Target, 2-amino-4-hydroxy-6-hydroxymethyldihydropteridine pyrophosphokinase from Bacteroidota: MTNQIVLLLGANLGDKLATLNNAVREIHDSVGEIVKSSKIYETAAWGKEDQPSYYNQVVVCKSNLSSKDLILLTQEIENKLGRVRKEKWGARIIDIDILFYSNEIISTDNLNVPHPWLHKRRFTLEPLTEILPNFIHPILNQSCSDLLLQCDDPLPVKKLMVEASIK

Starting design, a 65-residue minibinder: QRITRELFLRLWDLMFRLAERGDDRRLRRLYRRIARLERRAPSGSRAHQYARYLRNFVRRFLRER

Predicted starting complex, target first:
Amino acid sequence: MTNQIVLLLGANLGDKLATLNNAVREIHDSVGEIVKSSKIYETAAWGKEDQPSYYNQVVVCKSNLSSKDLILLTQEIENKLGRVRKEKWGARIIDIDILFYSNEIISTDNLNVPHPWLHKRRFTLEPLTEILPNFIHPILNQSCSDLLLQCDDPLPVKKLMVEASIK
Amino acid sequence: QRITRELFLRLWDLMFRLAERGDDRRLRRLYRRIARLERRAPSGSRAHQYARYLRNFVRRFLRER
Repeated sequence: MTNQIVLLLGANLGDKLATLNNAVREIHDSVGEIVKSSKIYETAAWGKEDQPSYYNQVVVCKSNLSSKDLILLTQEIENKLGRVRKEKWGARIIDIDILFYSNEIISTDNLNVPHPWLHKRRFTLEPLTEILPNFIHPILNQSCSDLLLQCDDPLPVKKLMVEASIK
Repeated sequence: QRITRELFLRLWDLMFRLAERGDDRRLRRLYRRIARLERRAPSGSRAHQYARYLRNFVRRFLRER
């Protein structure tokens, strides 16, 4: 059965655009065909001193993966693209979060869908609303555009006129 | 007491506030409260689904800190 999977990509280390391009390619190859991509949005890395800014992007893909296999594959992609593990704070080169899995509500030991933070984070809602403004959150029963309008996250987000793609 | 959508949304918002403060003690208390609501909710109900979702969120947040 083919599902609409909505993923949030985040990168804040090294060549962030190259990292997002690699992640998009890996998702297309192993998860499913990417049918929509947002522009890249830049936001501050609040909460940790002297951290670089984040690039975030939302993609929509079609896939017949189960949600159980999906989380395993996104974690494999994160590991493949690099995770820096030193005395530093466990920083990752790439984060891949599952925002929606069609309109399902999923609660497993290692997965909550919809992503439980998405409506509280402007860096998620801005790219999400760009490409899925009318999609209805299956728990909150509101469109992504309505969620963005009521979002009180003060962290500013800058839309960049570039996207990561499989090109 | 059954978990209504309004109560669920308030508990979800409380979880965010406690997480932002790093208040693990109160997050563990919140987890236990939600677990009781989940056990009392009828199987297959919306209340059970909401409680399970939020309990799982709090549990995972605490585990991964």

The site comprised a stretch of short strands, loops and helix from Ile105 to Lys120 of the target, together with a loop carrying Ile139 and Leu140. Throughout, residues numbered above 100 belong to the target and all others to the binder. Helix 1 of the starting design laid Phe8, Trp12 and Phe16 across a largely hydrophobic surface formed by Pro116, Trp117, His119, Ile139 and Leu140, while Asp13 paired with Lys120. Helix 3 reached the same surface through Tyr53, Phe57 and Phe61, and met the more polar segment from Ser107 to Asn112 with residues including Asn56, Arg59 and Arg60.

Each variant was compared with its parent, the best design up to that point. All structures and effects described here were predicted by models, and none was checked by experiment.

With Asn56→His, in helix 3, predicted affinity was essentially unchanged. Asn56 had hydrogen-bonded to Asn112 and to the backbone of Thr108 and Leu111. Histidine gave up these bonds, lay against Ser107, Thr108 and Asp109, and formed a hydrogen bond to Asp109. That bond and a new salt bridge between Glu20 and Arg121 may have offset the losses. The starting design remained the parent.

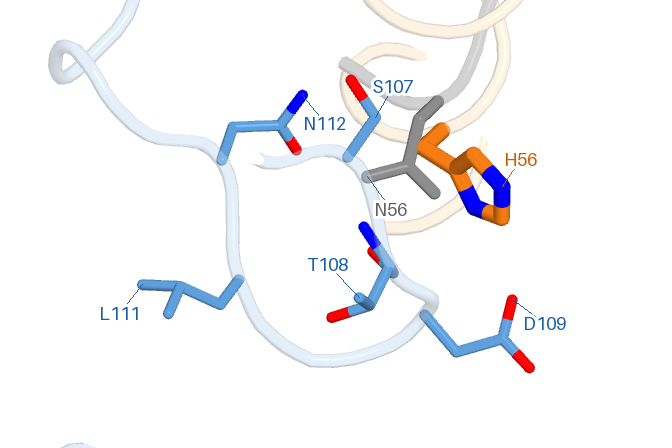
Asn56→His, with the old side chain in gray, the new one in orange, and target residues Ser107, Thr108, Asp109, Leu111 and Asn112 in blue. Here and below, any dashes link polar atoms that lie close in one sampled model; the text goes by what most predictions agree on, which may be fewer bonds.

Tyr53→Trp, one turn earlier in helix 3, gave a higher predicted affinity. Tryptophan preserved the tyrosine's contacts with Asn112, Pro116 and Ile139, including the hydrogen bond from its own backbone to Asn112, and extended to Ile105 and Ser107. A hydrogen bond to the backbone of Val113 replaced one to that of Pro114. The larger indole ring probably filled this part of the site more fully while still offering a donor to the target's main chain. This variant became the parent.

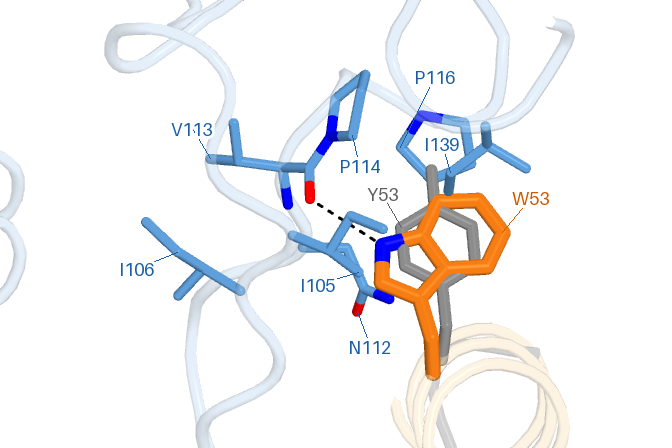
Tyr53→Trp among target residues Ile105, Asn112, Val113, Pro114, Pro116 and Ile139.

Asn56→His, now made alongside Trp53, was expected to give a much weaker binder. Histidine kept the hydrogen bond to the Thr108 backbone but lost those to Leu111 and Asn112, and this time made none to Asp109. Arg59 and Arg60 also lost their bonds to the backbone of Asp109 and Asn110, respectively. The contrast with the earlier result suggested that the ring was harder to accommodate with tryptophan nearby. Asn56 was retained.

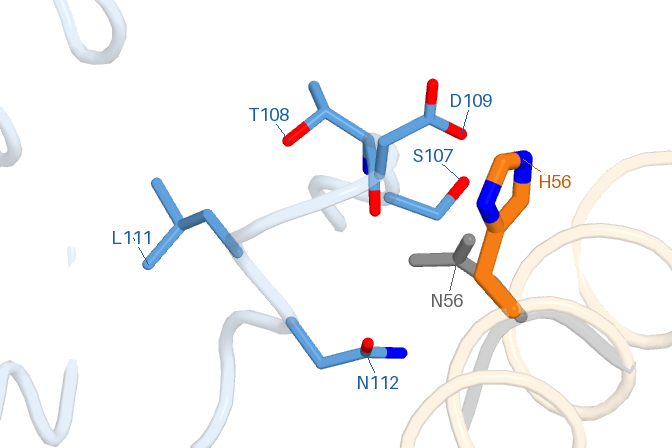
Asn56→His in the Trp53 background, beside target residues Ser107, Thr108, Asp109, Leu111 and Asn112.

The helix 1 pair Leu9→Trp and Trp12→Tyr lowered predicted affinity. Trp9 rested against Leu140, which leucine had only grazed. Tyr12 still hydrogen-bonded to the Pro116 backbone and contacted His119 and Leu140, but its smaller ring no longer covered Pro116 and Ile139. The salt bridge from Asp13 to Lys120 also disappeared. Reduced burial at position 12 was a plausible cause, although neither mutation was tested alone, and both were discarded.

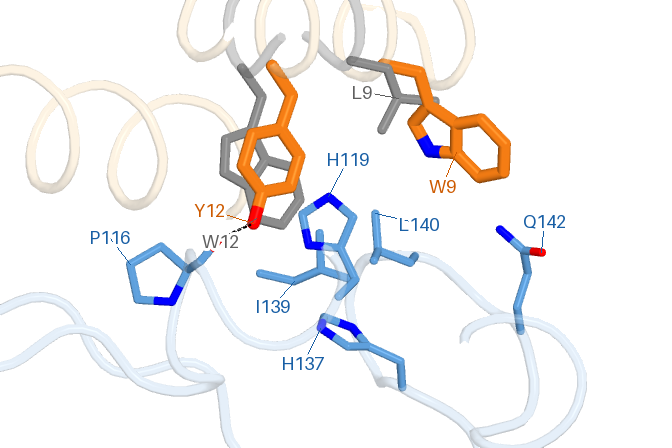
Leu9→Trp and Trp12→Tyr near target residues Pro116, His119, Ile139 and Leu140.

Predicted affinity fell sharply with Trp53→Gly. The binder could no longer be placed reliably on the target, so no new contacts could be assigned. Glycine removed the ring that had spanned Ile105, Pro116 and Ile139, and it also tends to destabilize helices; either effect could have contributed. The parent kept Trp53.

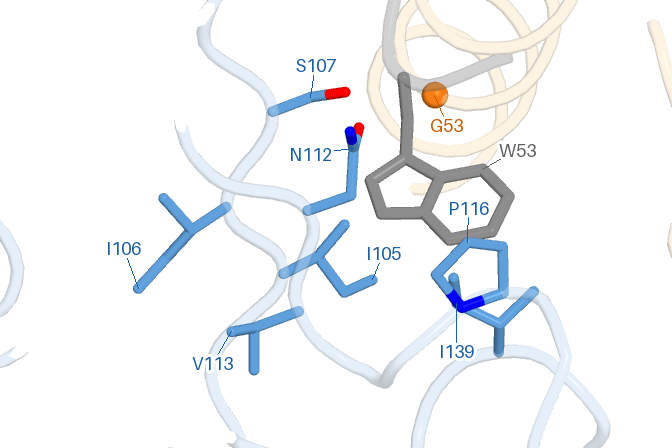
The position of Trp53→Gly, with target residues Ile105, Ser107, Asn112, Val113, Pro116 and Ile139.

The Phe61→Val variant, altered near the end of helix 3, was expected to be a weaker binder. Phenylalanine had lain against Trp117, whereas the short valine scarcely reached it. Contacts shifted further along the helix too, and Trp53 lost its hydrogen bond to Val113. Position 61 appeared to need a side chain large enough to meet the target's indole, and the mutation was not kept.

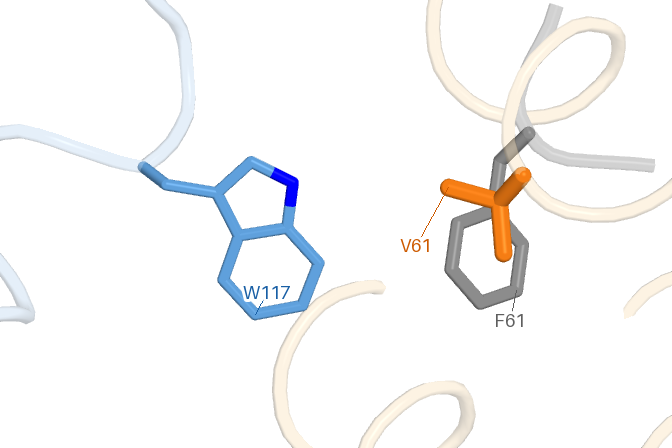
Phe61→Val next to target Trp117.

Arg5→Met, early in helix 1, made no appreciable difference to predicted affinity. Arginine had donated hydrogen bonds to the backbone of Ile139 and Leu140, while methionine only brushed Ile139. Those bonds may have been worth little, or their loss may have been balanced by new ones from Trp53 to Ile106 and from Asn56 to Ser107. The parent was unchanged.

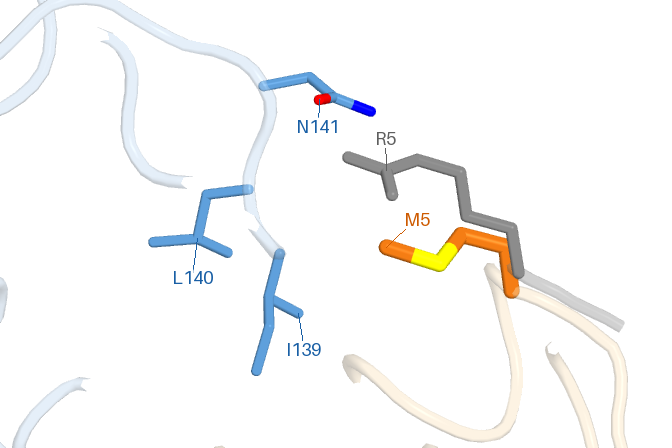
Arg5→Met beside target residues Ile139, Leu140 and Asn141.

Combining Arg5→Gln with Trp53→Ser gave a far lower predicted affinity. No dependable model of the complex emerged. Because position 5 had tolerated methionine, whereas glycine at position 53 had behaved much like this variant, the loss of the indole and its broad hydrophobic contact was the likelier cause. Neither mutation was carried forward.

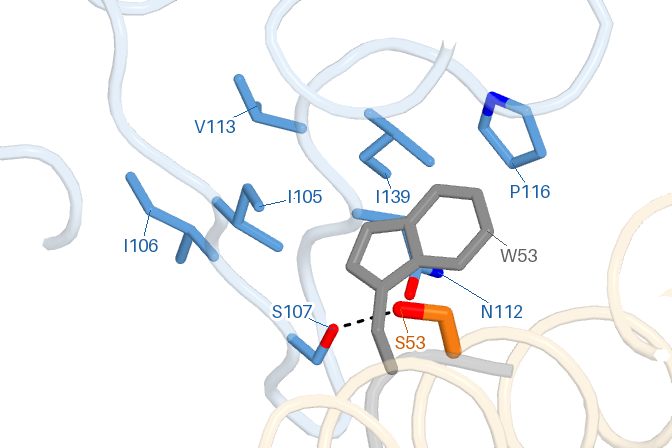
The position of Trp53→Ser, with target residues Ile105, Ser107, Asn112, Val113, Pro116 and Ile139.

Arg60→Tyr, in helix 3, was predicted to weaken binding. Arginine had run along Asn110 and Leu111, hydrogen-bonding to the Asn110 backbone and to Asn112. Tyrosine made only marginal contact with Asp109 and Asn112. A flexible side chain with several donors seemed better suited to this polar turn than a rigid ring, and Arg60 stayed.

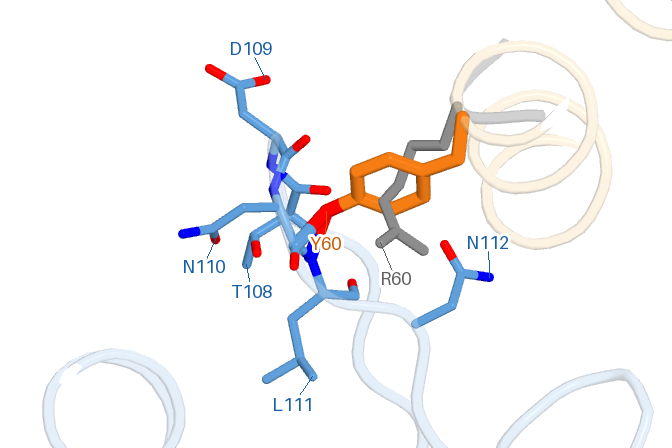
Arg60→Tyr against the target segment from Thr108 to Asn112.

The variant carrying Asn56→Thr and Phe57→Tyr was expected to be a much weaker binder. Of the asparagine's contacts, threonine retained only the hydrogen bond to Asn112, and Arg59 and Arg60 again lost their bonds to the backbone of Asp109 and Asn110. Tyr57 stayed against Pro116 and Trp117, adding contact with Asn112 and a hydrogen bond to Trp117. The losses pointed to position 56, but a cost from the tyrosine hydroxyl could not be excluded. Both mutations were dropped.

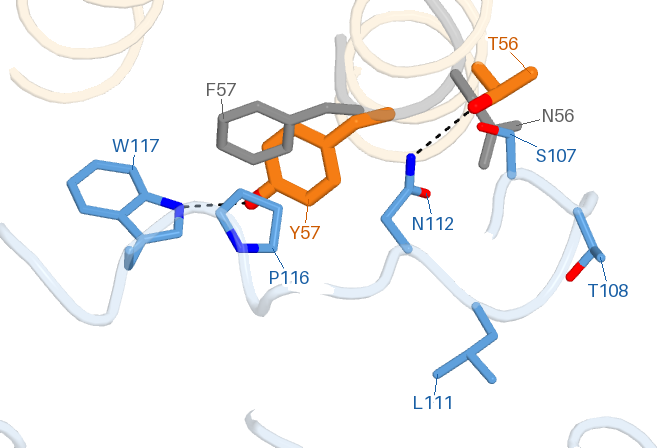
Asn56→Thr and Phe57→Tyr with target residues Ser107, Thr108, Leu111, Asn112, Pro116 and Trp117.

Phe16→Leu in helix 1, together with Phe57→Val in helix 3, raised predicted affinity. Leu16 remained against Trp117 and Lys120 but no longer reached Pro116 or His119. Val57 kept the contacts with Pro116 and Trp117 and added Asn112. Elsewhere, Met15 replaced Ala19 against Trp117 and Tyr50 met Ile105, while Asn56 lost its bond to Leu111. The smaller aliphatic side chains may have let the two helices settle more comfortably around Trp117, although their separate contributions were not resolved. The double variant became the parent.

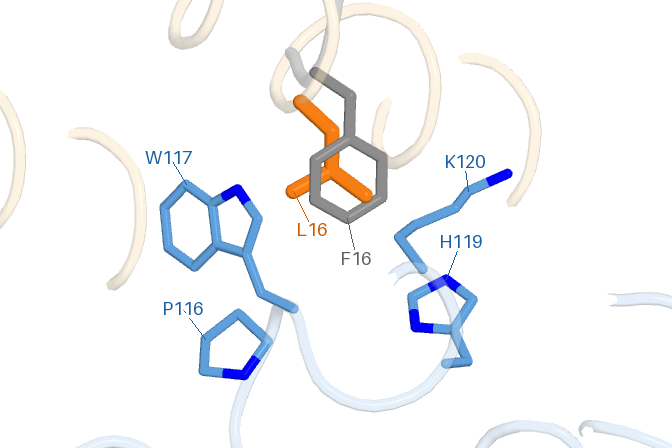
Phe16→Leu facing target residues Pro116, Trp117, His119 and Lys120.

With Gln49→Arg and Asn56→His, both in helix 3, predicted affinity was lower. Glutamine had rested on Ile105, but arginine found no consistent partner. His56 maintained contact with Ser107 and the hydrogen bond to the Thr108 backbone while losing Asn112, much as it had before in the presence of Trp53. The pair was not adopted.

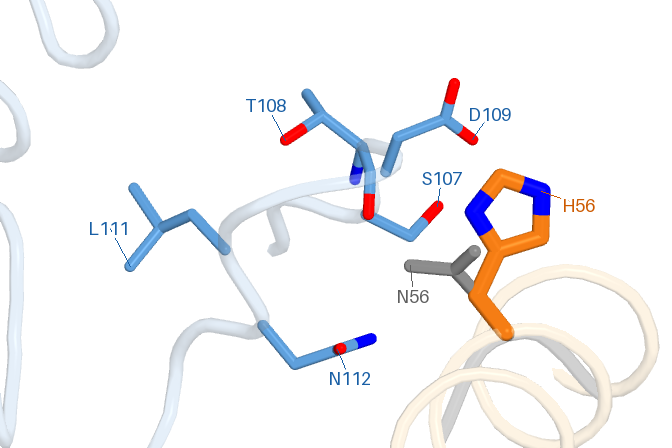
Asn56→His, made together with Gln49→Arg, near target residues Ser107, Thr108, Asp109, Leu111 and Asn112.

The Arg2→Leu variant was expected to bind about as well as the parent. Position 2 lay in the binder's N-terminal loop, where neither side chain made lasting contact with the target, which probably explained the tolerance. Arg2 was left in place.

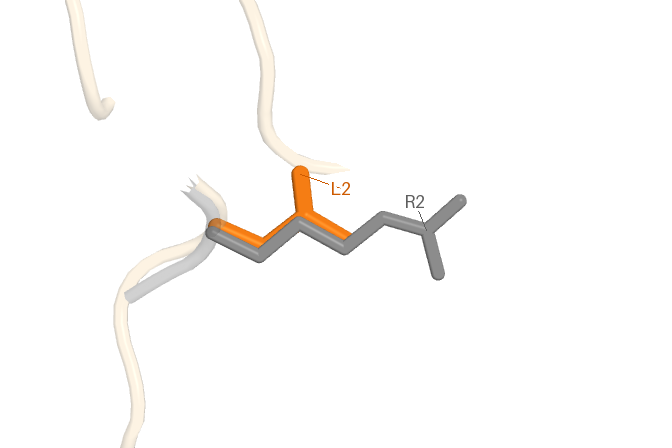
Arg2→Leu, with no target residue near enough to be shown.

Arg5→Phe and Arg59→Lys together left predicted affinity about the same. Phenylalanine could not reproduce the hydrogen bonds to the backbone of Ile139 and Leu140, and it only skimmed Ile139. In helix 3, lysine kept the positive charge, but the salt bridge to Asp109 dwindled to a glancing contact. Both arginines thus appeared to contribute little, as is common for polar interactions that compete with water. The parent was retained.

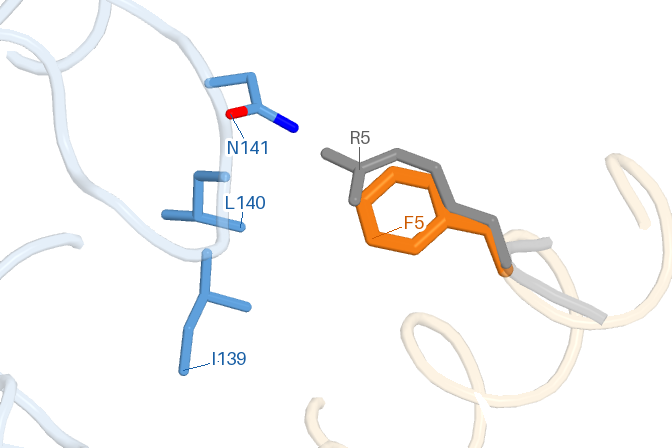
Arg5→Phe beside target residues Ile139, Leu140 and Asn141.

Arg40→Ala in helix 2, combined with Gln49→Arg, had no clear effect on predicted affinity. Position 40 did not engage the target in either form. Arg49 lay against Ile105 as glutamine had, presumably through the aliphatic part of its side chain, and Trp53 gained a hydrogen bond to the Ile106 backbone without evident benefit. Neither mutation was kept.

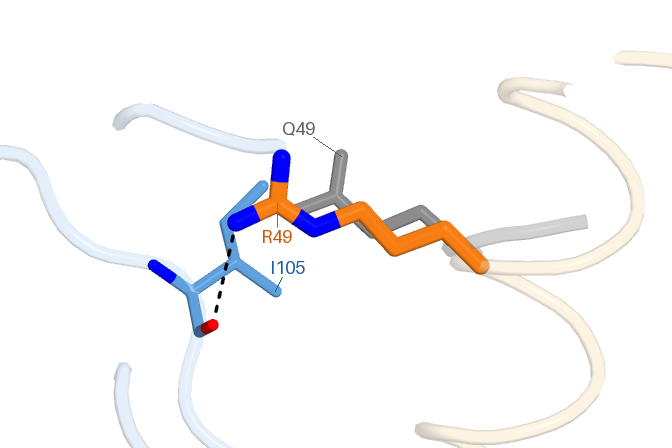
Gln49→Arg, made together with Arg40→Ala, next to target Ile105.

For Gln49→Arg alone, predicted affinity was comparable to that of the parent. Contact with Ile105 became slight, and Trp53 again bonded to Ile106. The mutation was not adopted, but its neutrality suggested that His56 had been responsible for the lower predicted affinity when the two were combined.

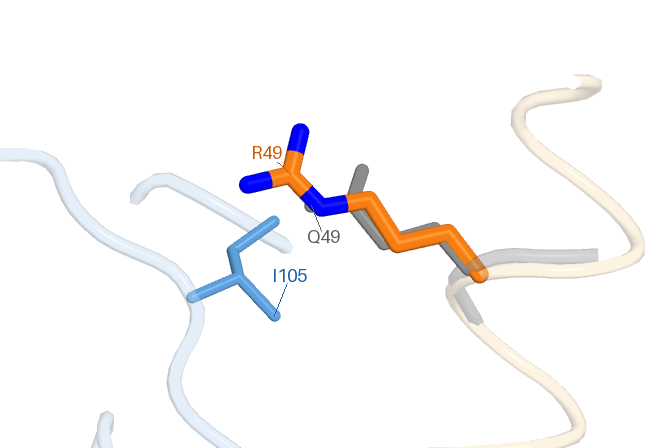
Gln49→Arg as a single mutation, next to target Ile105.

The best design overall carried Phe16→Leu, Tyr53→Trp and Phe57→Val. Its interface was modelled with confidence, and it was expected to be a stronger binder than the starting design.

Final design: QRITRELFLRLWDLMLRLAERGDDRRLRRLYRRIARLERRAPSGSRAHQYARWLRNVVRRFLRER

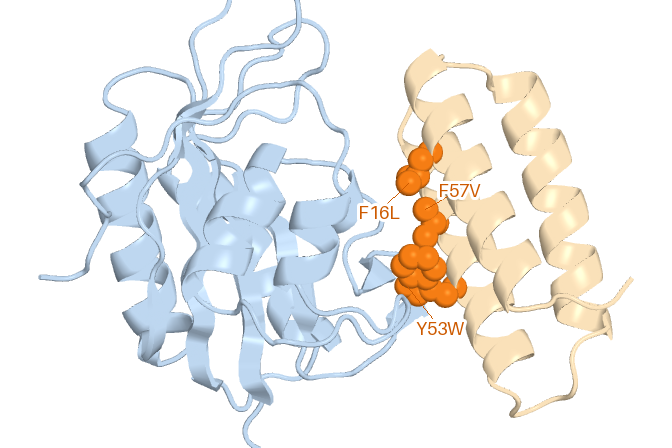
The final complex, with the target in pale blue, the binder in pale orange and the side chains that differ from the starting design as orange spheres.

Taken together, the predictions favored a binder anchored by tryptophan at position 53, where one ring could reach Ile105, Pro116 and Ile139 and donate a hydrogen bond to the target backbone. Around Trp117 they favored leucine at 16 and valine at 57 as a pair, with the longer reach of phenylalanine at 61, so greater bulk was not helpful everywhere. Tryptophan at 12 also appeared useful for covering Pro116 and Ile139, although that evidence came from a double variant. The polar segment from Ser107 to Asn112 was best matched by the hydrogen bonds of a compact asparagine at 56 and a flexible arginine at 60, while positions 2, 5, 40, 49 and 59 tolerated substitution without predicted gain. The predictions argued against small residues at 53, valine at 61, tyrosine at 60, and replacing Asn56 once Trp53 was in place.